# Substitutions in an Antibody Fv Against a DUF4258 Domain-Containing Protein from Archaea

Target, a DUF4258 domain-containing protein: MIINEVSIRNPIKKKLRFKHGINEEEINEVLLNNKPIFKKSRGLYLSIGFKQKYLTIIFSYDKINKMANIITAYPSSKWQINLYKEMKK

Starting antibody Fv, with heavy-chain residues marked H:, light-chain residues marked L:, and each chain numbered sequentially from its first residue: VH: QVQLQQSGAELVKPGASVKISCKASGVTFLFYDMNWVKQRPGKGLEWIGQIMPGFGLTNYNGKFKGKATLTADKSSSTAYMQLSSLSSEDSAVYFCARSEAGVSPQRFDYWGQGTSVTVSS VL: DIQMTQTTSSLSASLGDRVTISCRASQDIGKSLNWYQQKPDGTVKLLIYYTSKLQSGVPSRFSGSGSGTDYSLTISNLEQEDIATYFCQQDYGAQPTFGGGTKLEIK

Predicted complex (target, then binder):
């Protein structure tokens, strides 16, 4: 999967920062630069990646513009981290 | 209001399979994992595994790999557990239980009513 | 796996009493410890999470404490509805594990 751009609407940015301490830059780094894993389900994607901490990111994908539209993100659970590590082997 | 409704009791023969359902209402599939827990009399509670219903991602207790298979149908908000190659040790009450995504420590904040499985020769 | 031990399997008390149910982990679990109530009809609900945080809708007569390997659930001013089995559960290790349960009966 190729992602050229990440889009996060302002209410979602505020929620992620307040609830989880996650900023836009961390999400951008995971999705654009840090070779995360991906799982697809009916137009939605779950991604797990690492930048200083493990993040699970849920987004919709605009295939035409290759843009990830962020729905939510949170610190990955232990088993999600293990899934990431297994898939990177 | 979150509710988990499980399918009814099962009486099955050794060697058969059974599939238990757990229908979730009042919750959006993106934001939780569905867990399954076994309770035998005098043996306490054992965690079997969990599934992210929106993505079908599963995590199993190694003791139940090959015994239990977890699936979900997000259109009906229903999670399933299939138990295969049944023996008397599989006779138990089985619960589904929800855990909220992104929440630590993980805890089971809503439980189904339980489904009794009896394996009889 | 982290083993959770509830050494008291059964406990008898009178209405209005205060009881304490103990739970021990085989290693330090960093307060990642939850308590559940299972009523005689088999229904299960979460009472306390992260050692001491009260789940919404749970009466304040329930409280939890502990650290490291030793944890406890305290029920003050026992009521008839508190007849149940109580389980502790950790979420520190690779997978969740439960204590064997403590059955509370009213004299």
């Amino acid at each position: 999967m190729i992602i050229n751009e990440v889009s996060i609407r302002n209410p979602i940015k505020k929620k992620l920062r307040f609830k989880h301490g996650i900023n836009e830059e961390e999400i951008n780094e995971v999705l654009l630069n840090n070779k995360p894993i991906f799982k697809k389900s009916r137009g939605l994607y779950l991604s797990i990646g690492f930048k200083q901490k493990y993040l699970t990111i849920i987004f919709s994908y605009d295939k035409i513009n290759k843009m990830a539209n962020i729905i939510t993100a949170y610190p990955s659970s232990k088993w999600q981290i293990n899934l990431y590590k297994e898939m990177k082997k | 209001q979150v509710q988990l409704q499980q399918s009814g009791a099962e009486l099955v023969k050794p060697g058969a399979s059974v599939k238990i359902s757990c229908k979730a209402s009042g919750v959006t599939f993106l934001f939780y994992d569905m867990n399954w827990v076994k309770q035998r009399p005098g043996k306490g509670l054992e965690w079997i595994g969990q599934i992210m219903p929106g993505f079908g991602l599963t995590n199993y207790n190694g003791k139940f790999k090959g015994k239990a298979t977890l699936t979900a149908d997000k259109s009906s908000s229903t999670a399933y557990m299939q138990l295969s190659s049944l023996s008397s040790e599989d006779s138990a009450v089985y619960f589904c239980a929800r855990s909220e995504a992104g929440v630590s420590p993980q805890r089971f904040d809503y439980w189904g009513q339980g489904t009794s499985v009896t394996v009889s020769s | 796996d982290i083993q959770m031990t509830q050494t008291t399997s059964s406990l008898s008390a009178s209405l209005g009493d205060r009881v304490t149910i103990s739970c021990r982990a085989s290693q330090d679990i960093g307060k990642s410890l939850n308590w559940y109530q299972q009523k005689p009809d088999g229904t299960v609900k979460l009472l306390i999470y992260y050692t001491s945080k009260l789940q919404s809708g749970v009466p304040s007569r329930f409280s939890g404490s502990g650290s490291g390997t030793d944890y406890s659930l305290t029920i003050s001013n026992l009521e008839q509805e508190d007849i149940a089995t109580y389980f502790c559960q950790q979420d520190y290790g690779a997978q969740p594990t439960f204590g064997g349960g403590t059955k509370l009966e009213i004299k």

All structures and all effects on binding described here were computed by a structure prediction model; none was measured in a laboratory.

Mutant 1. The starting design served as the first reference. Two substitutions were made together, H:Phe29Tyr in the first heavy-chain loop (CDR-H1) and H:Gly54Tyr in the second (CDR-H2). H:Phe29 had no lasting contact with the target, while H:Gly54 made a backbone hydrogen bond to target Ser41. The mutant was more likely to bind, by the model, and became the new reference. H:Tyr54 kept the backbone bond, packed against target Ser41, Arg42 and Leu44, and used its side chain to hydrogen-bond the backbone of Arg42. H:Tyr29 only grazed target Thr72. A tyrosine probably suited position 54 because it is both aromatic and polar, like its mixed surroundings, but the pair was not separated.

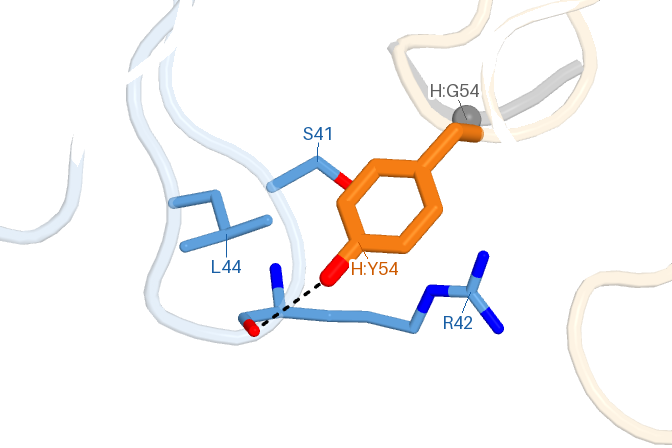
H:Gly54Tyr in close-up, with the old side chain in gray, the new one in orange and target residues Ser41, Arg42 and Leu44 in blue. Dashes in these pictures mark polar contacts in a single prediction; the text counts only contacts that most of the models share.

Mutant 2. H:Gly102Asp and H:Pro105Arg both fell in the third heavy-chain loop (CDR-H3). In the reference, H:Gly102 made a backbone hydrogen bond to target His20, and H:Pro105 packed against target Ser77. Predicted affinity was essentially unchanged, so the reference stayed as it was. H:Asp102 formed a salt bridge with target Lys19 and lay against Tyr74, but the bond to His20 was gone, and H:Arg105 held no stable contact. The new charge pairing may simply have been offset by these losses.

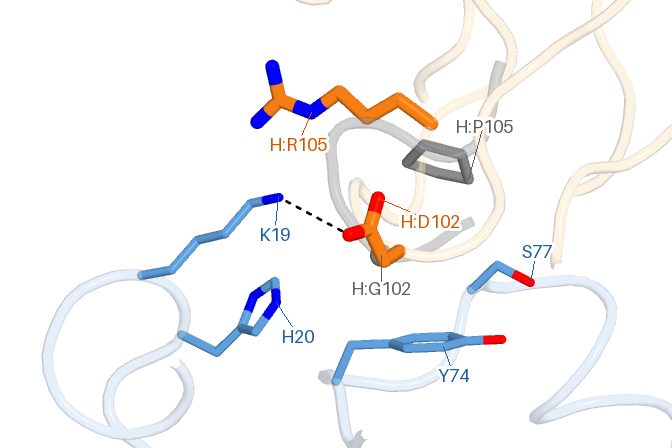
H:Gly102Asp and H:Pro105Arg, drawn with target residues Lys19, His20, Tyr74 and Ser77.

Mutant 3. H:Phe55Ile in CDR-H2 was combined with L:Ala94Arg in the third light-chain loop (CDR-L3). H:Phe55 sat against a broad patch of target strands, touching Lys39, Ser41, Leu44, Tyr45, Leu46 and Ile58. L:Ala94 lightly touched target Lys78, Trp79 and Asn82. Predicted affinity fell sharply, and the substitutions were dropped. H:Ile55 packed only on Leu44 and Ile58, though it gained a backbone hydrogen bond to Ser41, and L:Arg94 merely brushed Trp79. The smaller, non-aromatic isoleucine probably covered too little of the patch, but the arginine could have contributed.

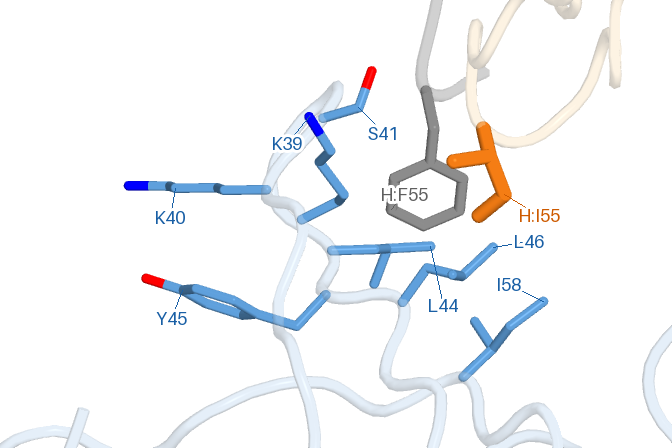
H:Phe55Ile, drawn with target residues Lys39, Lys40, Ser41, Leu44, Tyr45, Leu46 and Ile58.

Mutant 4. H:Phe55Ile was tried again, this time alongside H:Phe31Ser in CDR-H1. H:Phe31 packed on target Leu44, Ile58 and Ile71, next to the patch covered by H:Phe55. By the model, this mutant was far less likely to bind, and the reference was kept. H:Ser31 had left the three nonpolar residues and lay against Tyr74 instead. H:Ile55 still reached Ser41, Leu44, Tyr45 and Leu46, but no longer Lys39 or Ile58. Replacing a large nonpolar ring with a small polar side chain probably weakened the greasy contact, although the two losses cannot be weighed separately.

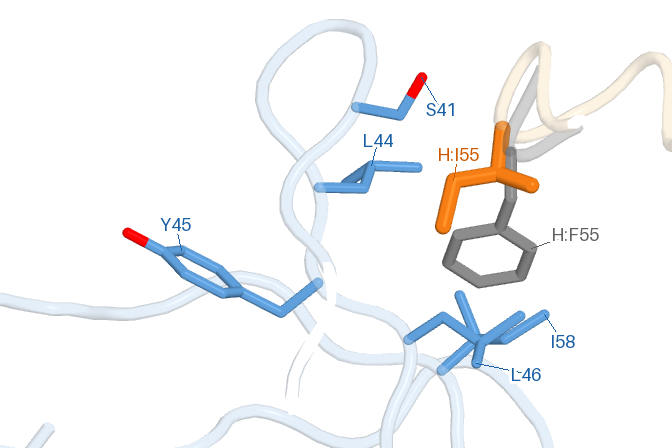
H:Phe55Ile, with the old binder laid onto the new pose and target residues Ser41, Leu44, Tyr45, Leu46 and Ile58 drawn.

Mutant 5. Two histidines were introduced, H:Tyr29His in CDR-H1 and H:Met52His in CDR-H2. H:Tyr29 had only grazed target Thr72, whereas H:Met52 packed on target Leu46. Predicted affinity fell, and neither histidine was carried forward. Neither made a stable contact, and the neighboring H:Phe31 lost its packing on Leu44 and Ile58. Histidine is more polar than methionine, so it was probably a poorer partner for Leu46, but the effect of position 29 remained mixed in.

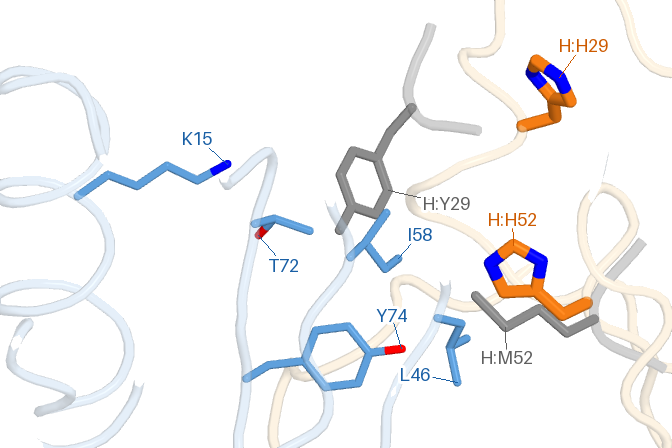
H:Met52His and H:Tyr29His, drawn with target residues Lys15, Leu46, Ile58, Thr72 and Tyr74.

Mutant 6. A single substitution, H:Leu57Arg, was made in CDR-H2. H:Leu57 packed against target Lys39 and Leu46 on the strands and Trp79 on a helix. The model rated the mutant far less likely to bind, and the leucine was retained. It could not settle on a position for the arginine, so no replacement contacts can be described with confidence. A positive side chain was probably unwelcome where a nonpolar one had been packed, especially with Lys39 alongside.

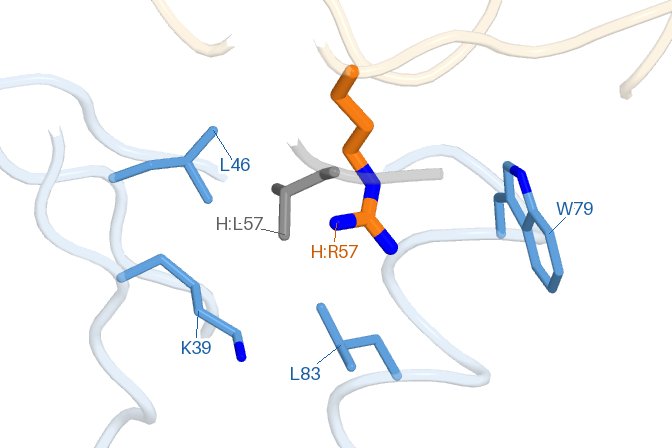
H:Leu57Arg, drawn with target residues Lys39, Leu46, Trp79 and Leu83.

Mutant 7. H:Met52Asn was tested alone. As before, the methionine in the reference packed on target Leu46. Predicted affinity dropped by a large margin, and the reference did not change. H:Asn52 had no lasting contact with the target. Elsewhere, H:Lys74 lost its backbone hydrogen bond to Arg42, and H:Pro105 lost its packing on Ser77. The likely reason is that asparagine, shorter and polar, could not replace methionine's nonpolar contact with Leu46.

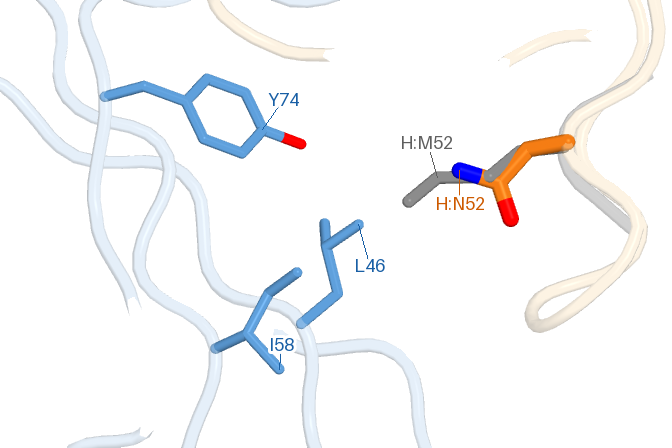
H:Met52Asn, drawn with target residues Leu46, Ile58 and Tyr74.

Mutant 8. H:Asp33Ala removed a charged side chain from CDR-H1. H:Asp33 had made only a slight contact with target Trp79. The mutant was less likely to bind, by the model, and the aspartate stayed in the reference. H:Ala33 did not touch the target steadily, and nearby H:Gln50 lost its packing on Trp79. The lost contacts around Trp79 fit the result, but they do not show why so light a touch should matter.

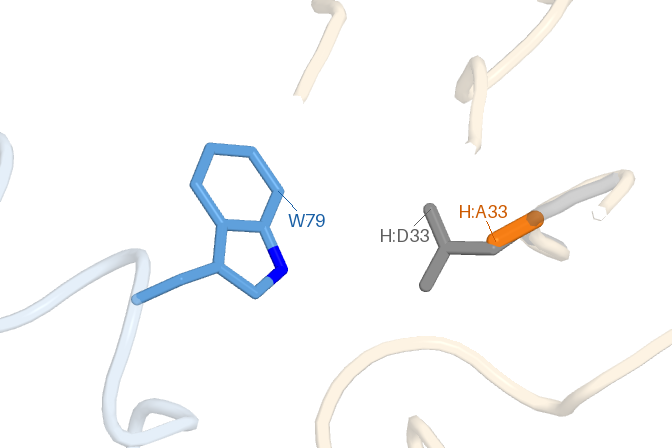
H:Asp33Ala, drawn with target residue Trp79.

Mutant 9. Two neighbors in CDR-L3 were changed, L:Tyr92Trp and L:Gly93Lys. L:Tyr92 made a backbone hydrogen bond to target Lys78, which L:Gly93 touched only lightly. The model saw no real difference in binding, so the reference was left alone. L:Trp92 kept the backbone bond, L:Lys93 touched Lys78 as lightly as the glycine had, and L:Ala94 now packed on that lysine. H:Gln50 and H:Pro105 each lost a contact elsewhere. Since the main contact at position 92 came from the backbone, exchanging one aromatic side chain for another probably mattered little.

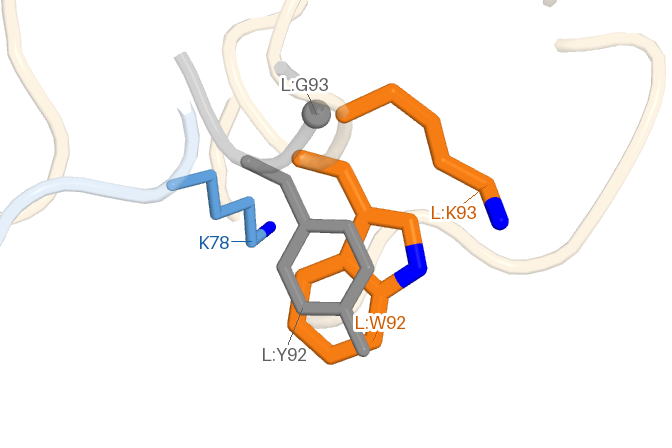
L:Tyr92Trp and L:Gly93Lys, drawn with target residue Lys78.

Mutant 10. H:Phe31Leu and H:Asp33Ser were made together in CDR-H1. In the reference, H:Phe31 packed on target Leu44, Ile58 and Ile71, and H:Asp33 skimmed Trp79. Predicted affinity fell steeply, and both original residues were kept. H:Leu31 packed only on Ile58, and H:Ser33 had no stable contact. Leucine is nonpolar but smaller than phenylalanine, and probably could not span the same patch. The change at position 33 may also have contributed.

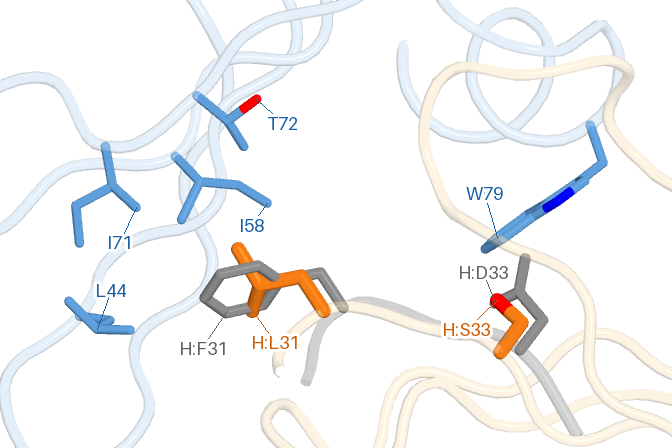
H:Phe31Leu and H:Asp33Ser, drawn with target residues Leu44, Ile58, Ile71, Thr72 and Trp79.

Mutant 11. Two CDR-H2 positions were changed at once, H:Phe55Arg and H:Leu57Phe. H:Phe55 covered target Lys39, Ser41, Leu44, Tyr45, Leu46 and Ile58, while H:Leu57 packed on Lys39, Leu46 and Trp79. This mutant was much less likely to bind, by the model, and the reference stood. The antibody was also placed differently on the target. H:Arg55 now packed on Phe18 and hydrogen-bonded its backbone through the side chain, while H:Phe57 lay against Lys19, His20 and Gly21. A positive charge probably could not replace the phenylalanine on a largely nonpolar patch with Lys39 at hand, but the two effects were not separated.

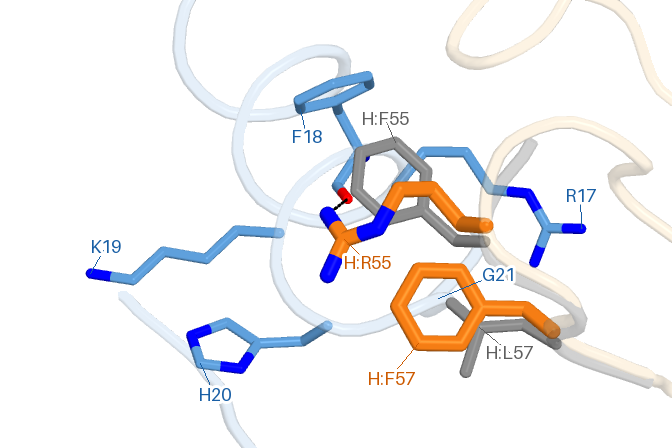
H:Phe55Arg and H:Leu57Phe, with the old binder laid onto the new pose and target residues Arg17, Phe18, Lys19, His20 and Gly21 drawn.

Mutant 12. H:Ser104Tyr was a single substitution in CDR-H3. The serine had no lasting contact with the target. Predicted affinity rose, and the tyrosine was carried into a new reference. The side chain of H:Tyr104 hydrogen-bonded the backbone of target Pro75 and Ser77 and also packed on Ser77. Some contacts were lost, including the packing of H:Pro105 on Ser77 and a hydrogen bond from H:Gln50 to Trp79. A larger side chain, both aromatic and polar, probably made use of a surface that serine had not reached.

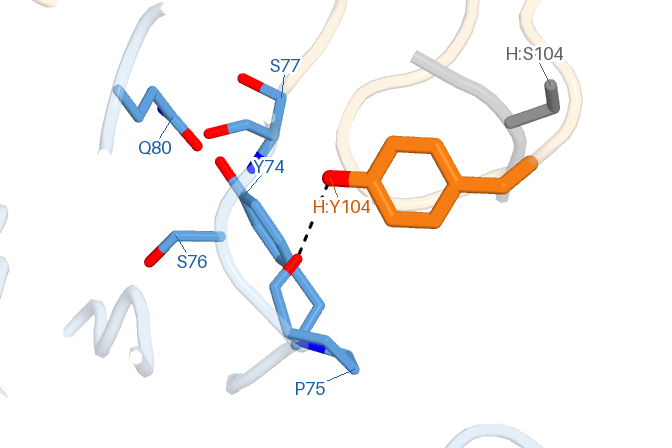
H:Ser104Tyr, drawn with target residues Tyr74, Pro75, Ser76, Ser77 and Gln80.

Mutant 13. H:Ser99Ala in CDR-H3 was paired with L:Asp91Gly in CDR-L3. In the current reference, neither old residue held a stable contact with the target. The mutant was more likely to bind, by the model, and both substitutions entered the reference. Neither new residue touched the target steadily either. The contacts therefore do not explain the gain, and it cannot be assigned to one substitution.

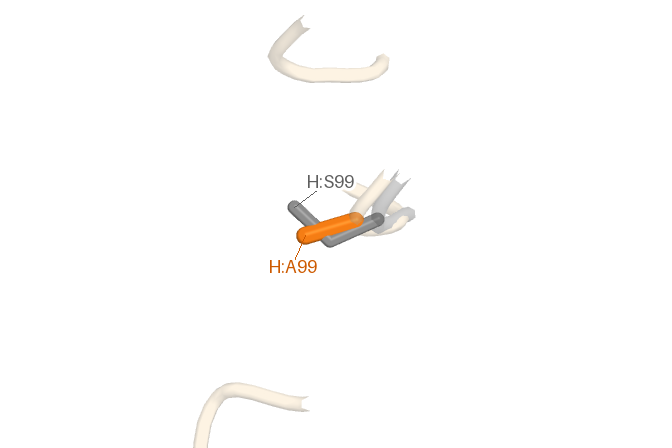
H:Ser99Ala, with no target residue close enough to be drawn.

Mutant 14. H:Tyr29Lys in CDR-H1 was combined with L:Gly93Tyr in CDR-L3. H:Tyr29 lightly touched target Lys15 and Thr72, and L:Gly93 did the same with Lys78. Predicted affinity fell, and the reference was unchanged. H:Lys29 came close to target Lys19, while L:Tyr93 still made only a light contact with Lys78. Repulsion between the two positive charges may have contributed, but the share due to each substitution is unknown.

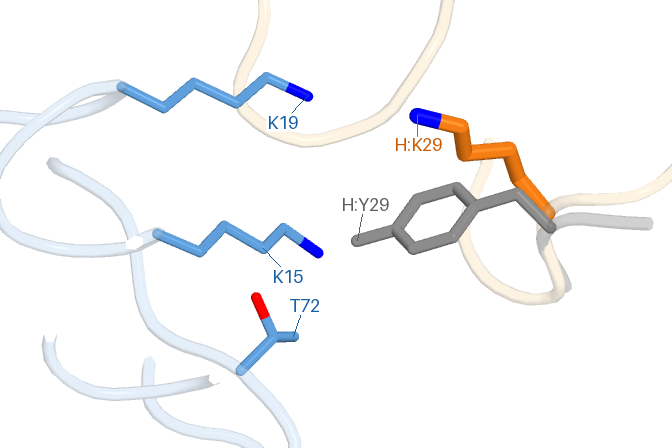
H:Tyr29Lys, drawn with target residues Lys15, Lys19 and Thr72.

Mutant 15. L:Tyr92Arg was made alone in CDR-L3, where the tyrosine's backbone hydrogen-bonded target Lys78. By the model, binding became less likely, and the tyrosine was kept. The backbone bond survived, but the arginine placed a second positive charge near Lys78. Repulsion between them is the probable cause.

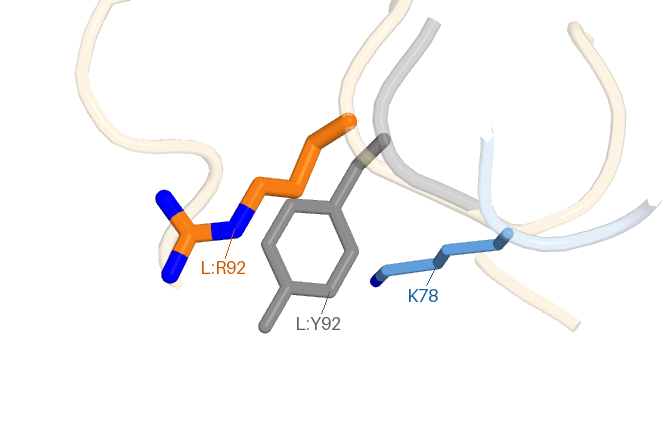
L:Tyr92Arg, drawn with target residue Lys78.

Mutant 16. H:Tyr54Asp and H:Phe55Ile changed adjacent residues in CDR-H2. H:Tyr54 packed on target Ser41, Arg42 and Leu44, with hydrogen bonds to Ser41 and Arg42, and H:Phe55 covered the neighboring strand patch. Predicted affinity fell greatly, and the substitutions were not adopted. H:Asp54 only skimmed Ser41, and H:Ile55 packed on just Leu44 and Leu46, with a backbone hydrogen bond to Ser41. Both replacements were smaller and non-aromatic, so they probably left much of the surface uncovered. Their separate costs remain unknown.

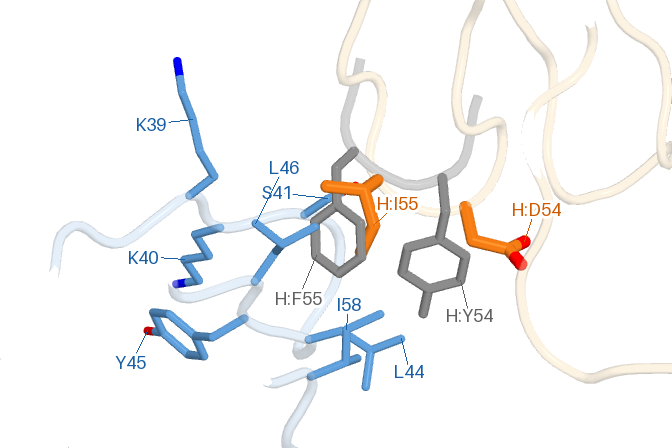
H:Phe55Ile and H:Tyr54Asp, drawn with target residues Lys39, Lys40, Ser41, Leu44, Tyr45, Leu46 and Ile58.

The overall best design was therefore mutant 13, which carried H:Phe29Tyr, H:Gly54Tyr, H:Ser99Ala, H:Ser104Tyr and L:Asp91Gly. The model rated it far more likely to bind than the starting design.

Final antibody Fv: VH: QVQLQQSGAELVKPGASVKISCKASGVTYLFYDMNWVKQRPGKGLEWIGQIMPYFGLTNYNGKFKGKATLTADKSSSTAYMQLSSLSSEDSAVYFCARAEAGVYPQRFDYWGQGTSVTVSS VL: DIQMTQTTSSLSASLGDRVTISCRASQDIGKSLNWYQQKPDGTVKLLIYYTSKLQSGVPSRFSGSGSGTDYSLTISNLEQEDIATYFCQQGYGAQPTFGGGTKLEIK

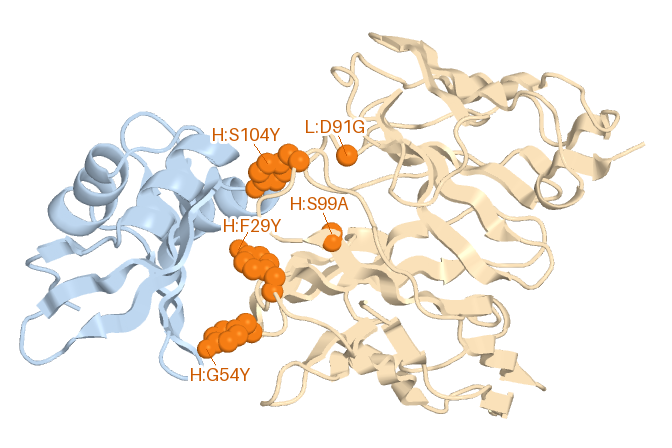
The whole final complex, with the target in pale blue, the binder in pale orange and the side chains that differ from the start as orange spheres.

What this target wants from a binder, according to the predictions, is first a nonpolar center. H:Phe31, H:Met52, H:Phe55 and H:Leu57 together covered target Leu44, Leu46, Ile58, Ile71 and Trp79. Single substitutions support keeping methionine at 52 rather than asparagine, and leucine at 57 rather than arginine. Large aromatic side chains appeared to suit 31 and 55, since every mutant that replaced either one was predicted to be far worse, but those changes always came with others.

Around that center, the predictions favored tyrosines, which can both pack and hydrogen-bond. H:Tyr104 has the clearest support, because it was tested alone and reached Pro75 and Ser77. H:Tyr54 made suitable contacts with Ser41 and Arg42, but arrived together with H:Phe29Tyr. At position 29, histidine and lysine each appeared in a weaker mutant, though never alone.

Extra positive charge near the target's lysines deserves caution. L:Tyr92Arg was predicted to weaken binding on its own, whereas L:Gly93Lys, paired with L:Tyr92Trp, made no real difference. A negative charge was not a sure remedy, as H:Asp102 paired with Lys19 without a net gain when H:Pro105Arg was also present.

The predictions also favored keeping H:Asp33, despite its slight contact. The benefit of H:Ser99Ala with L:Asp91Gly is a reminder that visible contacts do not account for every predicted change.